# Tuning an antibody Fv against a PqqD family protein

The starting design is an antibody Fv that sits across a strand and a neighboring helix of its target, a PqqD family protein from Planctomycetota.

Target sequence: MLELNYRVTPDPDVVITELEGKEAVLLHLGTKMYFTLNETGLRIWQMLSSGLTAGEISEIIQNEFDVLPEKARESVLKLIHELIREKLVKVVDG

Starting Fv: VH: QVQLKESGPGLVAPSQSLSITCTVSGFSLDDNSVHWVRQPPGKGLEWLGIIYFGGNTHYDSALMSRLSISKDNSKSQVFLKMNSLQSTDTAMYYCASSDFETGWAMEYWGQGTLVTVSA VL: DVLMTQTPLSLPVSLGDQASISCRSSQILDDSDGDTYLEWYLQKPGQSPKLLIYKVSNRFSGVPDRFSGSGSGTDFTLKISGVEAEDLGVYYCFQRSYGRYTFGGGTQLEIK

Predicted structure:
Amino acid sequence: MLELNYRVTPDPDVVITELEGKEAVLLHLGTKMYFTLNETGLRIWQMLSSGLTAGEISEIIQNEFDVLPEKARESVLKLIHELIREKLVKVVDG
Amino acid sequence: QVQLKESGPGLVAPSQSLSITCTVSGFSLDDNSVHWVRQPPGKGLEWLGIIYFGGNTHYDSALMSRLSISKDNSKSQVFLKMNSLQSTDTAMYYCASSDFETGWAMEYWGQGTLVTVSA
Amino acid sequence: DVLMTQTPLSLPVSLGDQASISCRSSQILDDSDGDTYLEWYLQKPGQSPKLLIYKVSNRFSGVPDRFSGSGSGTDFTLKISGVEAEDLGVYYCFQRSYGRYTFGGGTQLEIK
């Protein structure tokens, strides 16, 4: 399974459209699939796009959204797994 | 005991909007995701979209422009909205729960609600 | 789009026989995370679908041992050993690995 020290990067075929800075739509030009990110999802996407590890993102989400550490880690890892499965990100260093 | 139940309008006129509510029990929408699937009478299954536990959504690209999925975790409700209905949207509509452990497979399904689009 | 072709369209069997249903995809379904998201569902007459198999070969909770899934790449099979009357219905394969998520056209299992 994914580990907290993993990094992922946006797939080069993914186009993002942010909506009022709160949500975003991702379009994968190859698969032609749409994925909509809510506020928390967009924040996570921005951090992974900047090169942060799953662990670093989890710590930031924990503080910004006032959630327990274990819940933050679980949610971030599950989302990253969903993004990998949908070919929206690629694993780096793994 | 996981249960899902769809509630929709039954009969809808062409060009109008469809709204279906999926009411769930036996699991939390904070931890589980919900799919929507439809089945035209006498035909096969068509996947429509999913709302993930964290609130992100994923839609079939052919329907994305007309389709919206949302939820209210505190009411244990998931909502499907579809605009600009046509007769080809006549179908049984199902919601189905899913868990990360199965990789978000459509584990438990509601009974479905028939929506007929007719003048 | 990934086209999922099921054969046969109709499968008449006697009780106690083995049944085999094929699902073929128009492109390879392997996923980079090491899993293939190929699922099997049964829809009994007048009922909603029910999950049988996920990730090619894993039986969902409560599914009898007589159901087994296998395959890789483009070719996937559901086998039912010792068909029982409660197994009647339409079987669908479903892929969530590439592009639009697509069901196969269905295979109707019938008792002779």
């Amino acid at each position: 399974m994914l580990e907290l020290n993993y990094r992922v990067t946006p797939d080069p075929d993914v186009v993002i459209t942010e909506l009022e800075g709160k949500e975003a739509v991702l379009l994968h030009l190859g698969t032609k699939m749409y994925f909509t990110l809510n506020e928390t999802g967009l924040r996570i996407w921005q951090m992974l796009s900047s090169g942060l590890t799953a662990g670093e993102i989890s710590e930031i989400i924990q503080n910004e959204f006032d959630v327990l550490p274990e819940k933050a880690r679980e949610s971030v890892l599950k989302l990253i797994h969903e993004l990998i499965r949908e070919k929206l990100v690629k694993v780096v260093d793994g | 005991q996981v249960q899902l139940k769809e509630s929709g309008p039954g009969l809808v006129a062409p060009s109008q909007s469809l709204s279906i509510t999926c009411t769930v029990s036996g699991f939390s929408l904070d931890d589980n995701s919900v799919h929507w699937v439809r089945q035209p009478p006498g035909k096969g299954l068509e996947w429509l979209g999913i709302i993930y536990f964290g609130g992100n959504t994923h839609y079939d690209s052919a329907l994305m422009s007309r389709l919206s999925i949302s939820k209210d975790n505190s009411k244990s409700q998931v909502f499907l909205k579809m605009n600009s209905l046509q007769s080809t949207d006549t179908a049984m509509y199902y919601c189905a729960s899913s868990d990360f452990e199965t990789g978000w497979a459509m584990e438990y399904w509601g009974q479905g609600t028939l929506v007929t689009v007719s003048a | 789009d990934v086209l999922m072709t099921q054969t046969p369209l109709s499968l008449p069997v006697s009780l106690g026989d083995q049944a085999s249903i094929s699902c073929r995809s128009s492109q390879i379904l392997d996923d980079s995370d090491g899993d293939t998201y190929l699922e099997w569902y049964l829809q009994k007459p007048g009922q909603s679908p029910k999950l049988l198999i996920y990730k090619v070969s894993n039986r969902f909770s409560g599914v009898p041992d007589r159901f087994s899934g296998s395959g890789s790449g483009t070719d996937f099979t559901l086998k039912i050993s010792g068909v029982e009357a409660e197994d009647l219905g339409v079987y669908y394969c479903f892929q969530r690995s590439y592009g639009r998520y697509t069901f196969g056209g269905g295979t109707q299992l019938e008792i002779k």

H: and L: mark the antibody's heavy and light chains, each numbered sequentially; unprefixed residues are the target's. CDR-H2 follows the strand around F35 and T36, CDR-H3 leans on the helix at K78, H81 and E82, and the light chain meets R85, E86 and K87. All structures and binding effects here are computed, and none is measured.

## Around E82 and K87

Q: Is H:W104Y + L:R100Q predicted to weaken or strengthen binding?

A: Strengthen it. H:Y104 keeps tryptophan's contact with E82 and adds a hydrogen bond, a natural pairing of hydroxyl and carboxylate. L:100 merely shifts from grazing M33 to grazing T31. Nearby, L:D30 takes over the K87 salt bridge from L:D31. This round cannot divide the credit, and both mutations enter the running best.

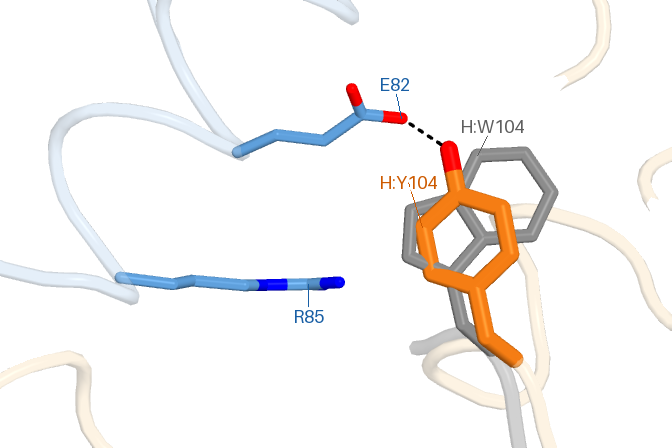
H:W104Y near E82 and R85, with the old side chain gray, the new one orange and target residues blue. Throughout, dashed lines are the polar contacts of just the one model drawn; a bond that most other predictions lack is treated as absent in the text.

Q: Is H:Y52S + H:G55H + L:Y37T predicted to be the better binder?

A: No, far worse, with no reliable pose. H:Y52 rests on F35 and E82, and L:Y37 on R85, so shrinking both plausibly removes support. Histidine might also crowd the spot where H:G55 brushes N38.

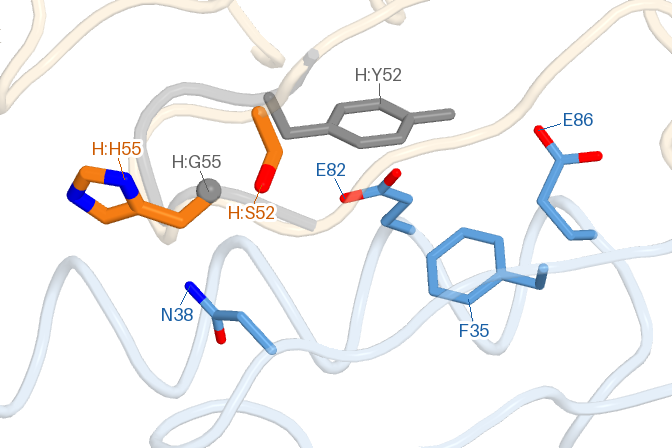
H:Y52S + H:G55H with F35, N38, E82 and E86.

Q: So if I introduce L:D30Y, does predicted binding go down?

A: Yes, sharply. The salt bridge to K87 becomes a simple ring contact, and L:Y98 loses its hold on that lysine. New heavy-chain contacts with R85 and E86 do not compensate, suggesting that the negative charge matters.

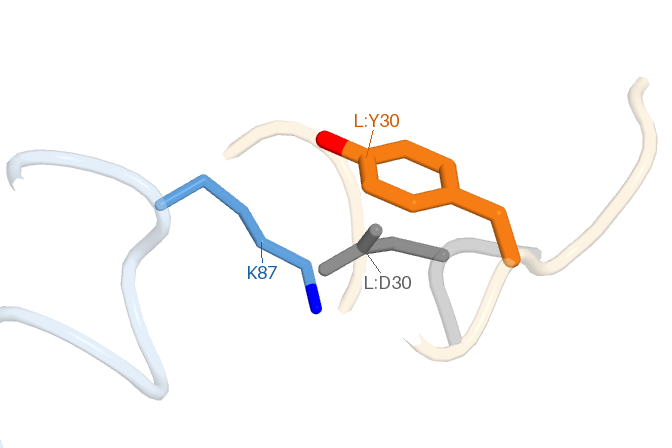
L:D30Y beside K87, with the old binder laid onto the new pose.

## CDR-L3 beside R85 and E86

Q: Is L:R96H a predicted upgrade or downgrade?

A: A large downgrade, and the complex can no longer be placed with confidence. The arginine only skims R85, so its contacts do not explain the drop.

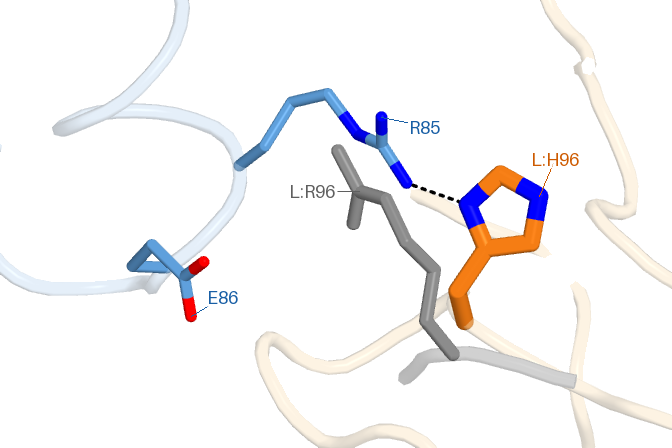
L:R96H with R85 and E86.

Q: Is L:R96Q expected to weaken or strengthen the association?

A: Strengthen it. Glutamine hydrogen-bonds to R85, as does the backbone of H:G103. Removing a positive charge beside R85 may help, but histidine is also mostly neutral, so the flexible amide's fit probably matters too. L:R96Q joins the running best.

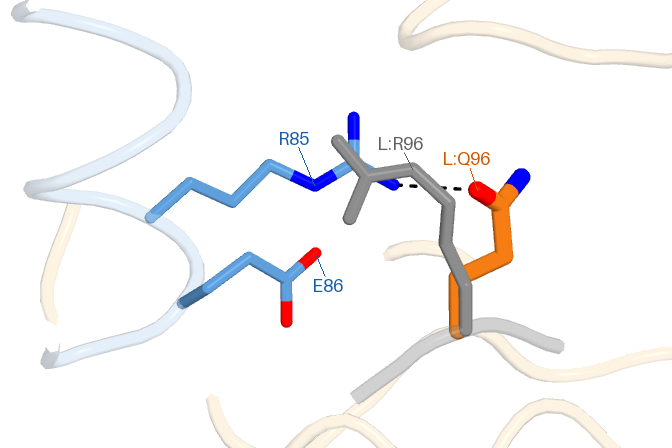
L:R96Q with R85 and E86.

Q: Is H:T57I + L:G99V + L:Y101N predicted to bind better?

A: No, much worse. H:I57 preserves the backbone pairing with T36. L:V99 presses against T31 and M33 but gives up glycine's backbone hydrogen bond to E86, while L:N101 loses tyrosine's hydrogen bond and ring contact with that glutamate. The loosened grip on E86 is a plausible cause, though no mutation is isolated.

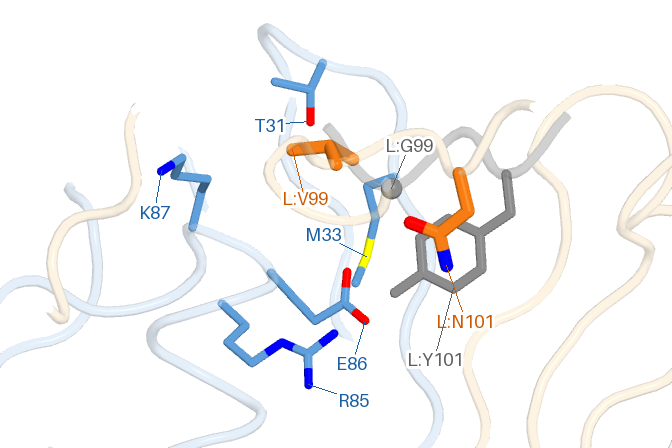
L:G99V + L:Y101N with T31, M33, R85, E86 and K87.

## CDR-H2 along the strand

Q: If I introduce H:T57I + H:H58L + H:F100Y, does modelled binding fall?

A: No, it rises. Where histidine lies against M33, H:L58 also reaches F35 and E86, a good match for a largely greasy patch. H:I57 still pairs with T36, H:Y59 gains a backbone hydrogen bond with Y34, and H:W47 settles against M33. On the helix, H:Y100 keeps phenylalanine's contact with H81, adds a hydrogen bond to it and reaches K78. The three mutations share the credit and all enter the running best.

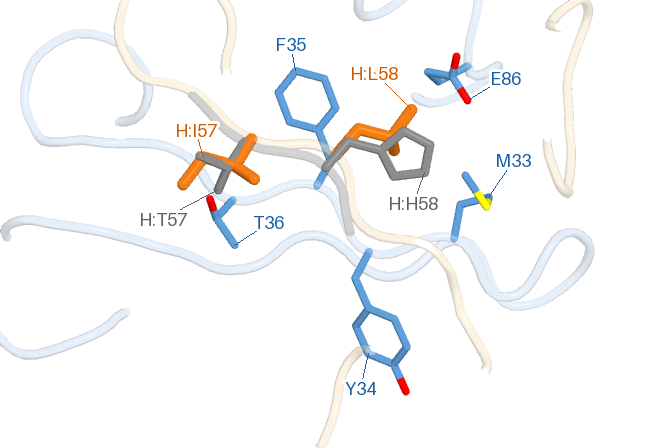
H:H58L + H:T57I with M33, Y34, F35, T36 and E86.

Q: For predicted binding, is H:L58M an upgrade or a downgrade?

A: Neither; a sideways move. Methionine covers M33, F35 and E86 just as leucine does, suggesting that either hydrophobic shape fits. Leucine stays.

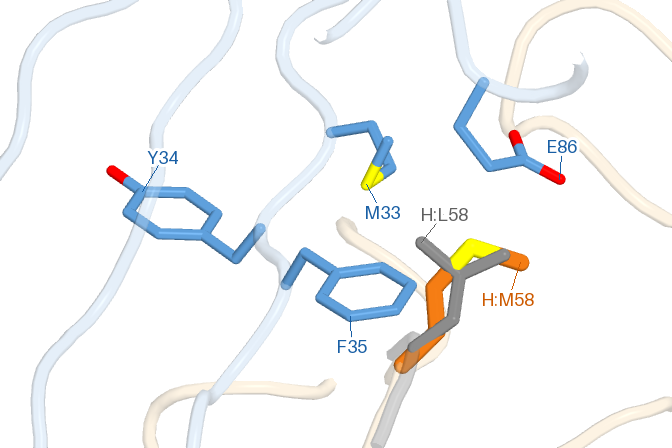
H:L58M with M33, Y34, F35 and E86.

## CDR-L1 and the helix

Q: Does L:Y37W + L:S97Y weaken or strengthen the modelled association?

A: It weakens it greatly, leaving no dependable pose. L:Y37 lies against R85 and L:S97 just brushes it. Two bulkier side chains may overcrowd that arginine, although this is only an inference.

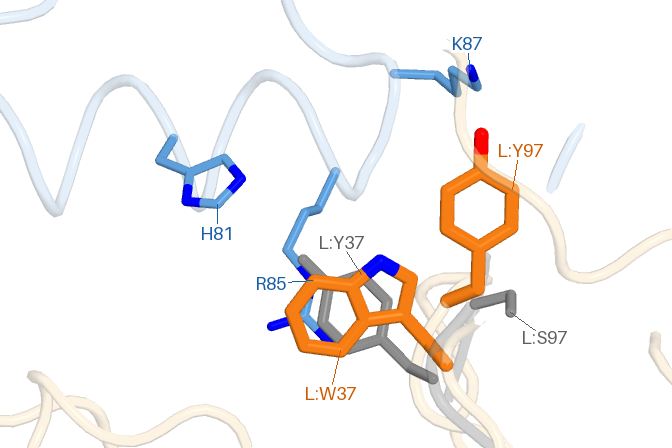
L:Y37W + L:S97Y near H81, R85 and K87, with the variant laid onto the earlier design's pose.

Q: Is H:Y104L + L:Y37H predicted to be the better binder?

A: No, far worse. Leucine cannot supply the hydrogen bond to E82 and leans on R85 instead, while L:H37 hardly reaches the arginine that tyrosine covers. The H:Y59 pairing with Y34 also disappears. Either mutation could be responsible.

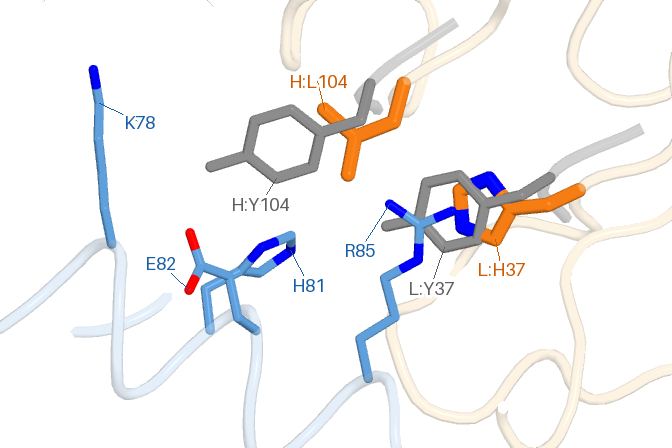
H:Y104L + L:Y37H with K78, H81, E82 and R85.

Q: So if I introduce L:S32G + L:D33N, does computed binding go down?

A: Yes, it drops. L:32 makes no lasting contact either way, but L:N33 loses aspartate's hydrogen bond to H81 and only grazes I84. The carboxylate may be the better partner for histidine, or glycine may loosen the loop.

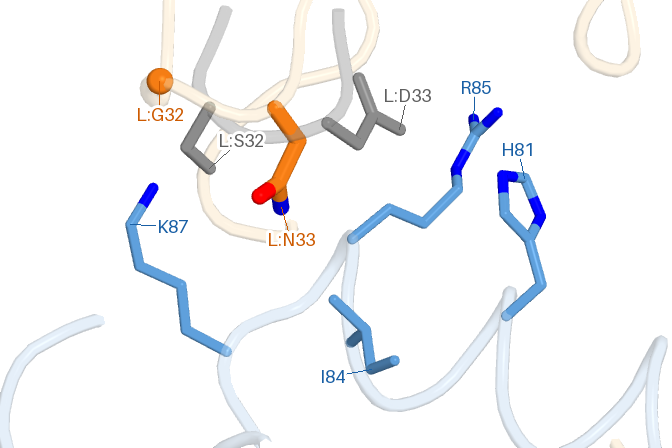
L:D33N + L:S32G with H81, I84, R85 and K87.

Q: Is L:Y37N + L:Y101F an expected upgrade or downgrade?

A: A steep downgrade. L:N37 retains little of tyrosine's contact with R85. L:F101 still sits against E86 but lacks the hydroxyl that bonds to it, and H:Y100 loses its hydrogen bond to H81. Both mutations remove an interaction, so the blame remains open.

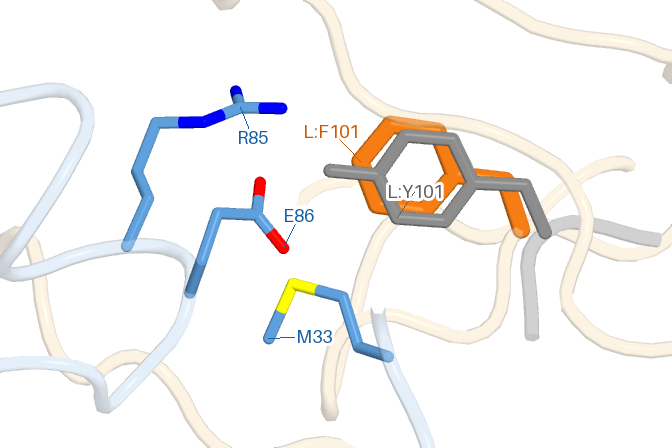
L:Y101F with M33, R85 and E86.

## Around F35, M33 and E82

Q: Is H:Y52F + H:Y59H predicted to weaken or strengthen binding?

A: Neither, so the running best stands. H:F52 keeps the contacts with F35 and E82, suggesting that the ring matters more than the hydroxyl. H:H59 loses the backbone bond with Y34 and only skims Y34 and T36, at no clear net cost.

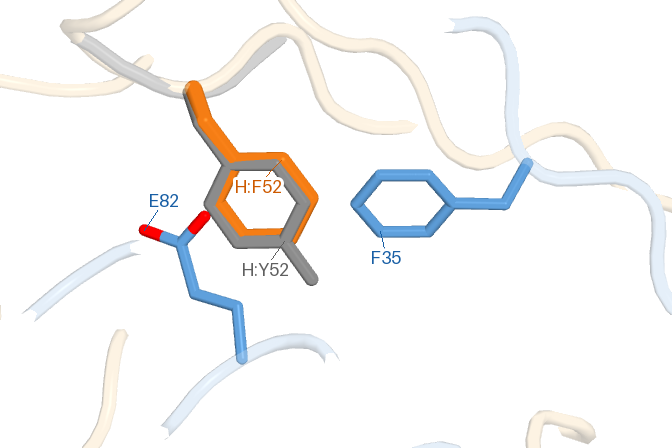
H:Y52F with F35 and E82.

Q: Is H:N56I predicted to be the better binder?

A: No, far worse. Asparagine rests against F35 and L37 and hydrogen-bonds to the backbone of N38. Isoleucine keeps L37 and reaches L79, E82 and L83, but loses F35 and the hydrogen bond; H:Y52 also leaves F35. Extra hydrophobic contact apparently cannot replace a polar anchor that positions the loop.

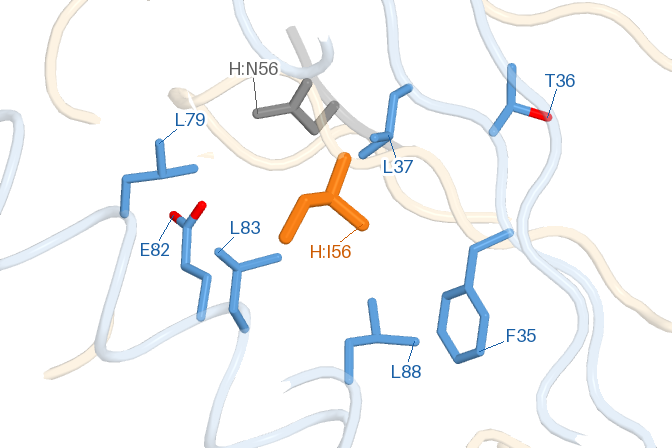
H:N56I with F35, T36, L37, L79, E82, L83 and L88.

Q: If I introduce L:G99T, does predicted binding decline?

A: Yes, steeply. Glycine only brushes T31 and M33, whereas threonine presses on M33. Meanwhile L:Y98 slips off T31, and L:Y101 loses its ring contact with E86. Together with the earlier valine variant, this suggests that a branched side chain displaces the loop.

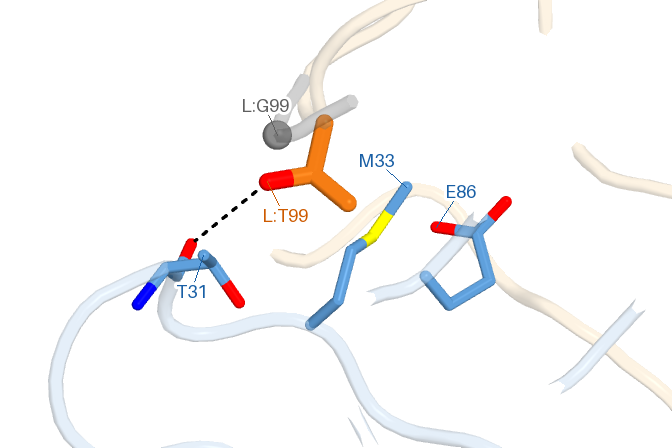
L:G99T with T31, M33 and E86.

Q: Is H:Y52N + H:Y59N a predicted upgrade or downgrade?

A: A large downgrade. H:N52 gains a hydrogen bond to E82 but abandons F35. H:N59 keeps the backbone pairing with Y34 and loses contact with T36. Given the serine and phenylalanine variants, the missing ring at H:52 is the likelier cause, though it is not isolated.

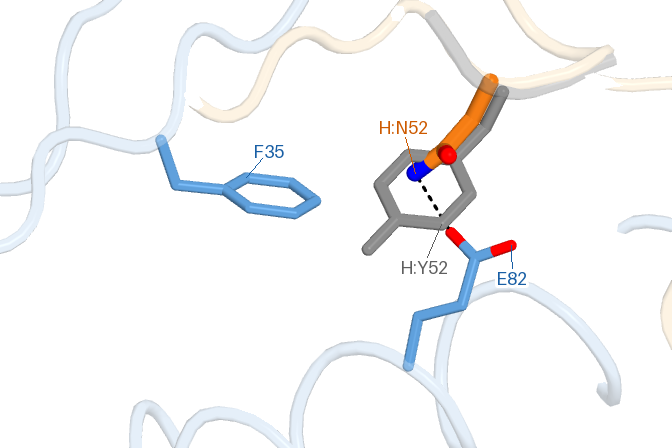
H:Y52N with F35 and E82.

Q: Does H:Y104W weaken or strengthen the computed association?

A: It weakens it. Tryptophan still lies against E82 but makes no hydrogen bond to it, and the H:W47 contact with M33 and the H:Y59 pairing with Y34 go too. This lone reversal supports tyrosine's part in the first round's gain.

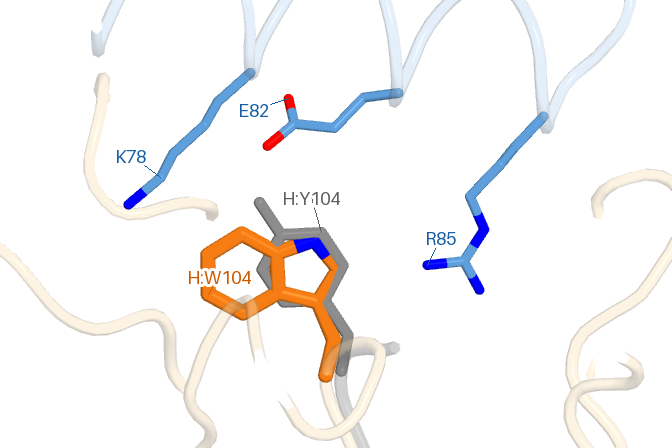
H:Y104W with K78, E82 and R85.

## What this target wants

The best design overall carries H:T57I + H:H58L + H:F100Y + H:W104Y + L:R96Q + L:R100Q. It is predicted to bind far better than the start, with a confidently modelled interface.

Final Fv: VH: QVQLKESGPGLVAPSQSLSITCTVSGFSLDDNSVHWVRQPPGKGLEWLGIIYFGGNILYDSALMSRLSISKDNSKSQVFLKMNSLQSTDTAMYYCASSDYETGYAMEYWGQGTLVTVSA VL: DVLMTQTPLSLPVSLGDQASISCRSSQILDDSDGDTYLEWYLQKPGQSPKLLIYKVSNRFSGVPDRFSGSGSGTDFTLKISGVEAEDLGVYYCFQQSYGQYTFGGGTQLEIK

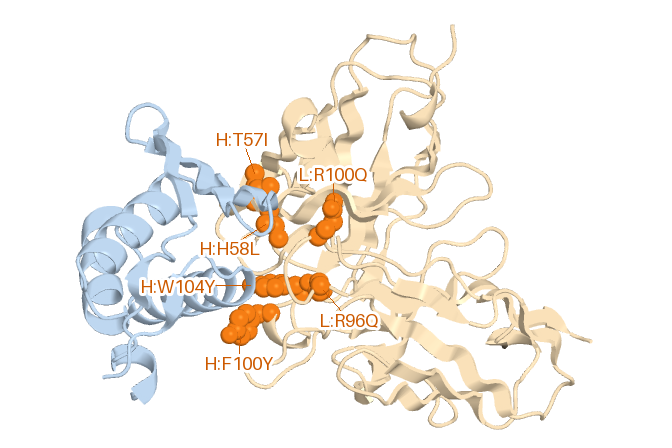
The whole final complex, with the target pale blue, the binder pale orange and side chains that differ from the start as orange spheres.

Along the strand, the predictions favor backbone pairing with T36 and hydrophobic cover for M33 and F35: an aromatic ring at H:52 and leucine or methionine at H:58. Asparagine at H:56 ties the loop to N38.

Along the helix, they favor side chains that offer hydrogen bonds, most clearly tyrosine at H:104 for E82 and glutamine at L:96 for R85. Aspartate at L:30 suits the charge of K87. Tyrosines at H:100, L:37 and L:101, facing H81, R85 and E86, and aspartate at L:33 also look worth keeping, though they were changed only in combinations.

The predictions disfavor branched side chains in place of L:G99, histidine at L:96, and hydrophobic or aromatic replacements for the polar anchors at H:56 and L:30.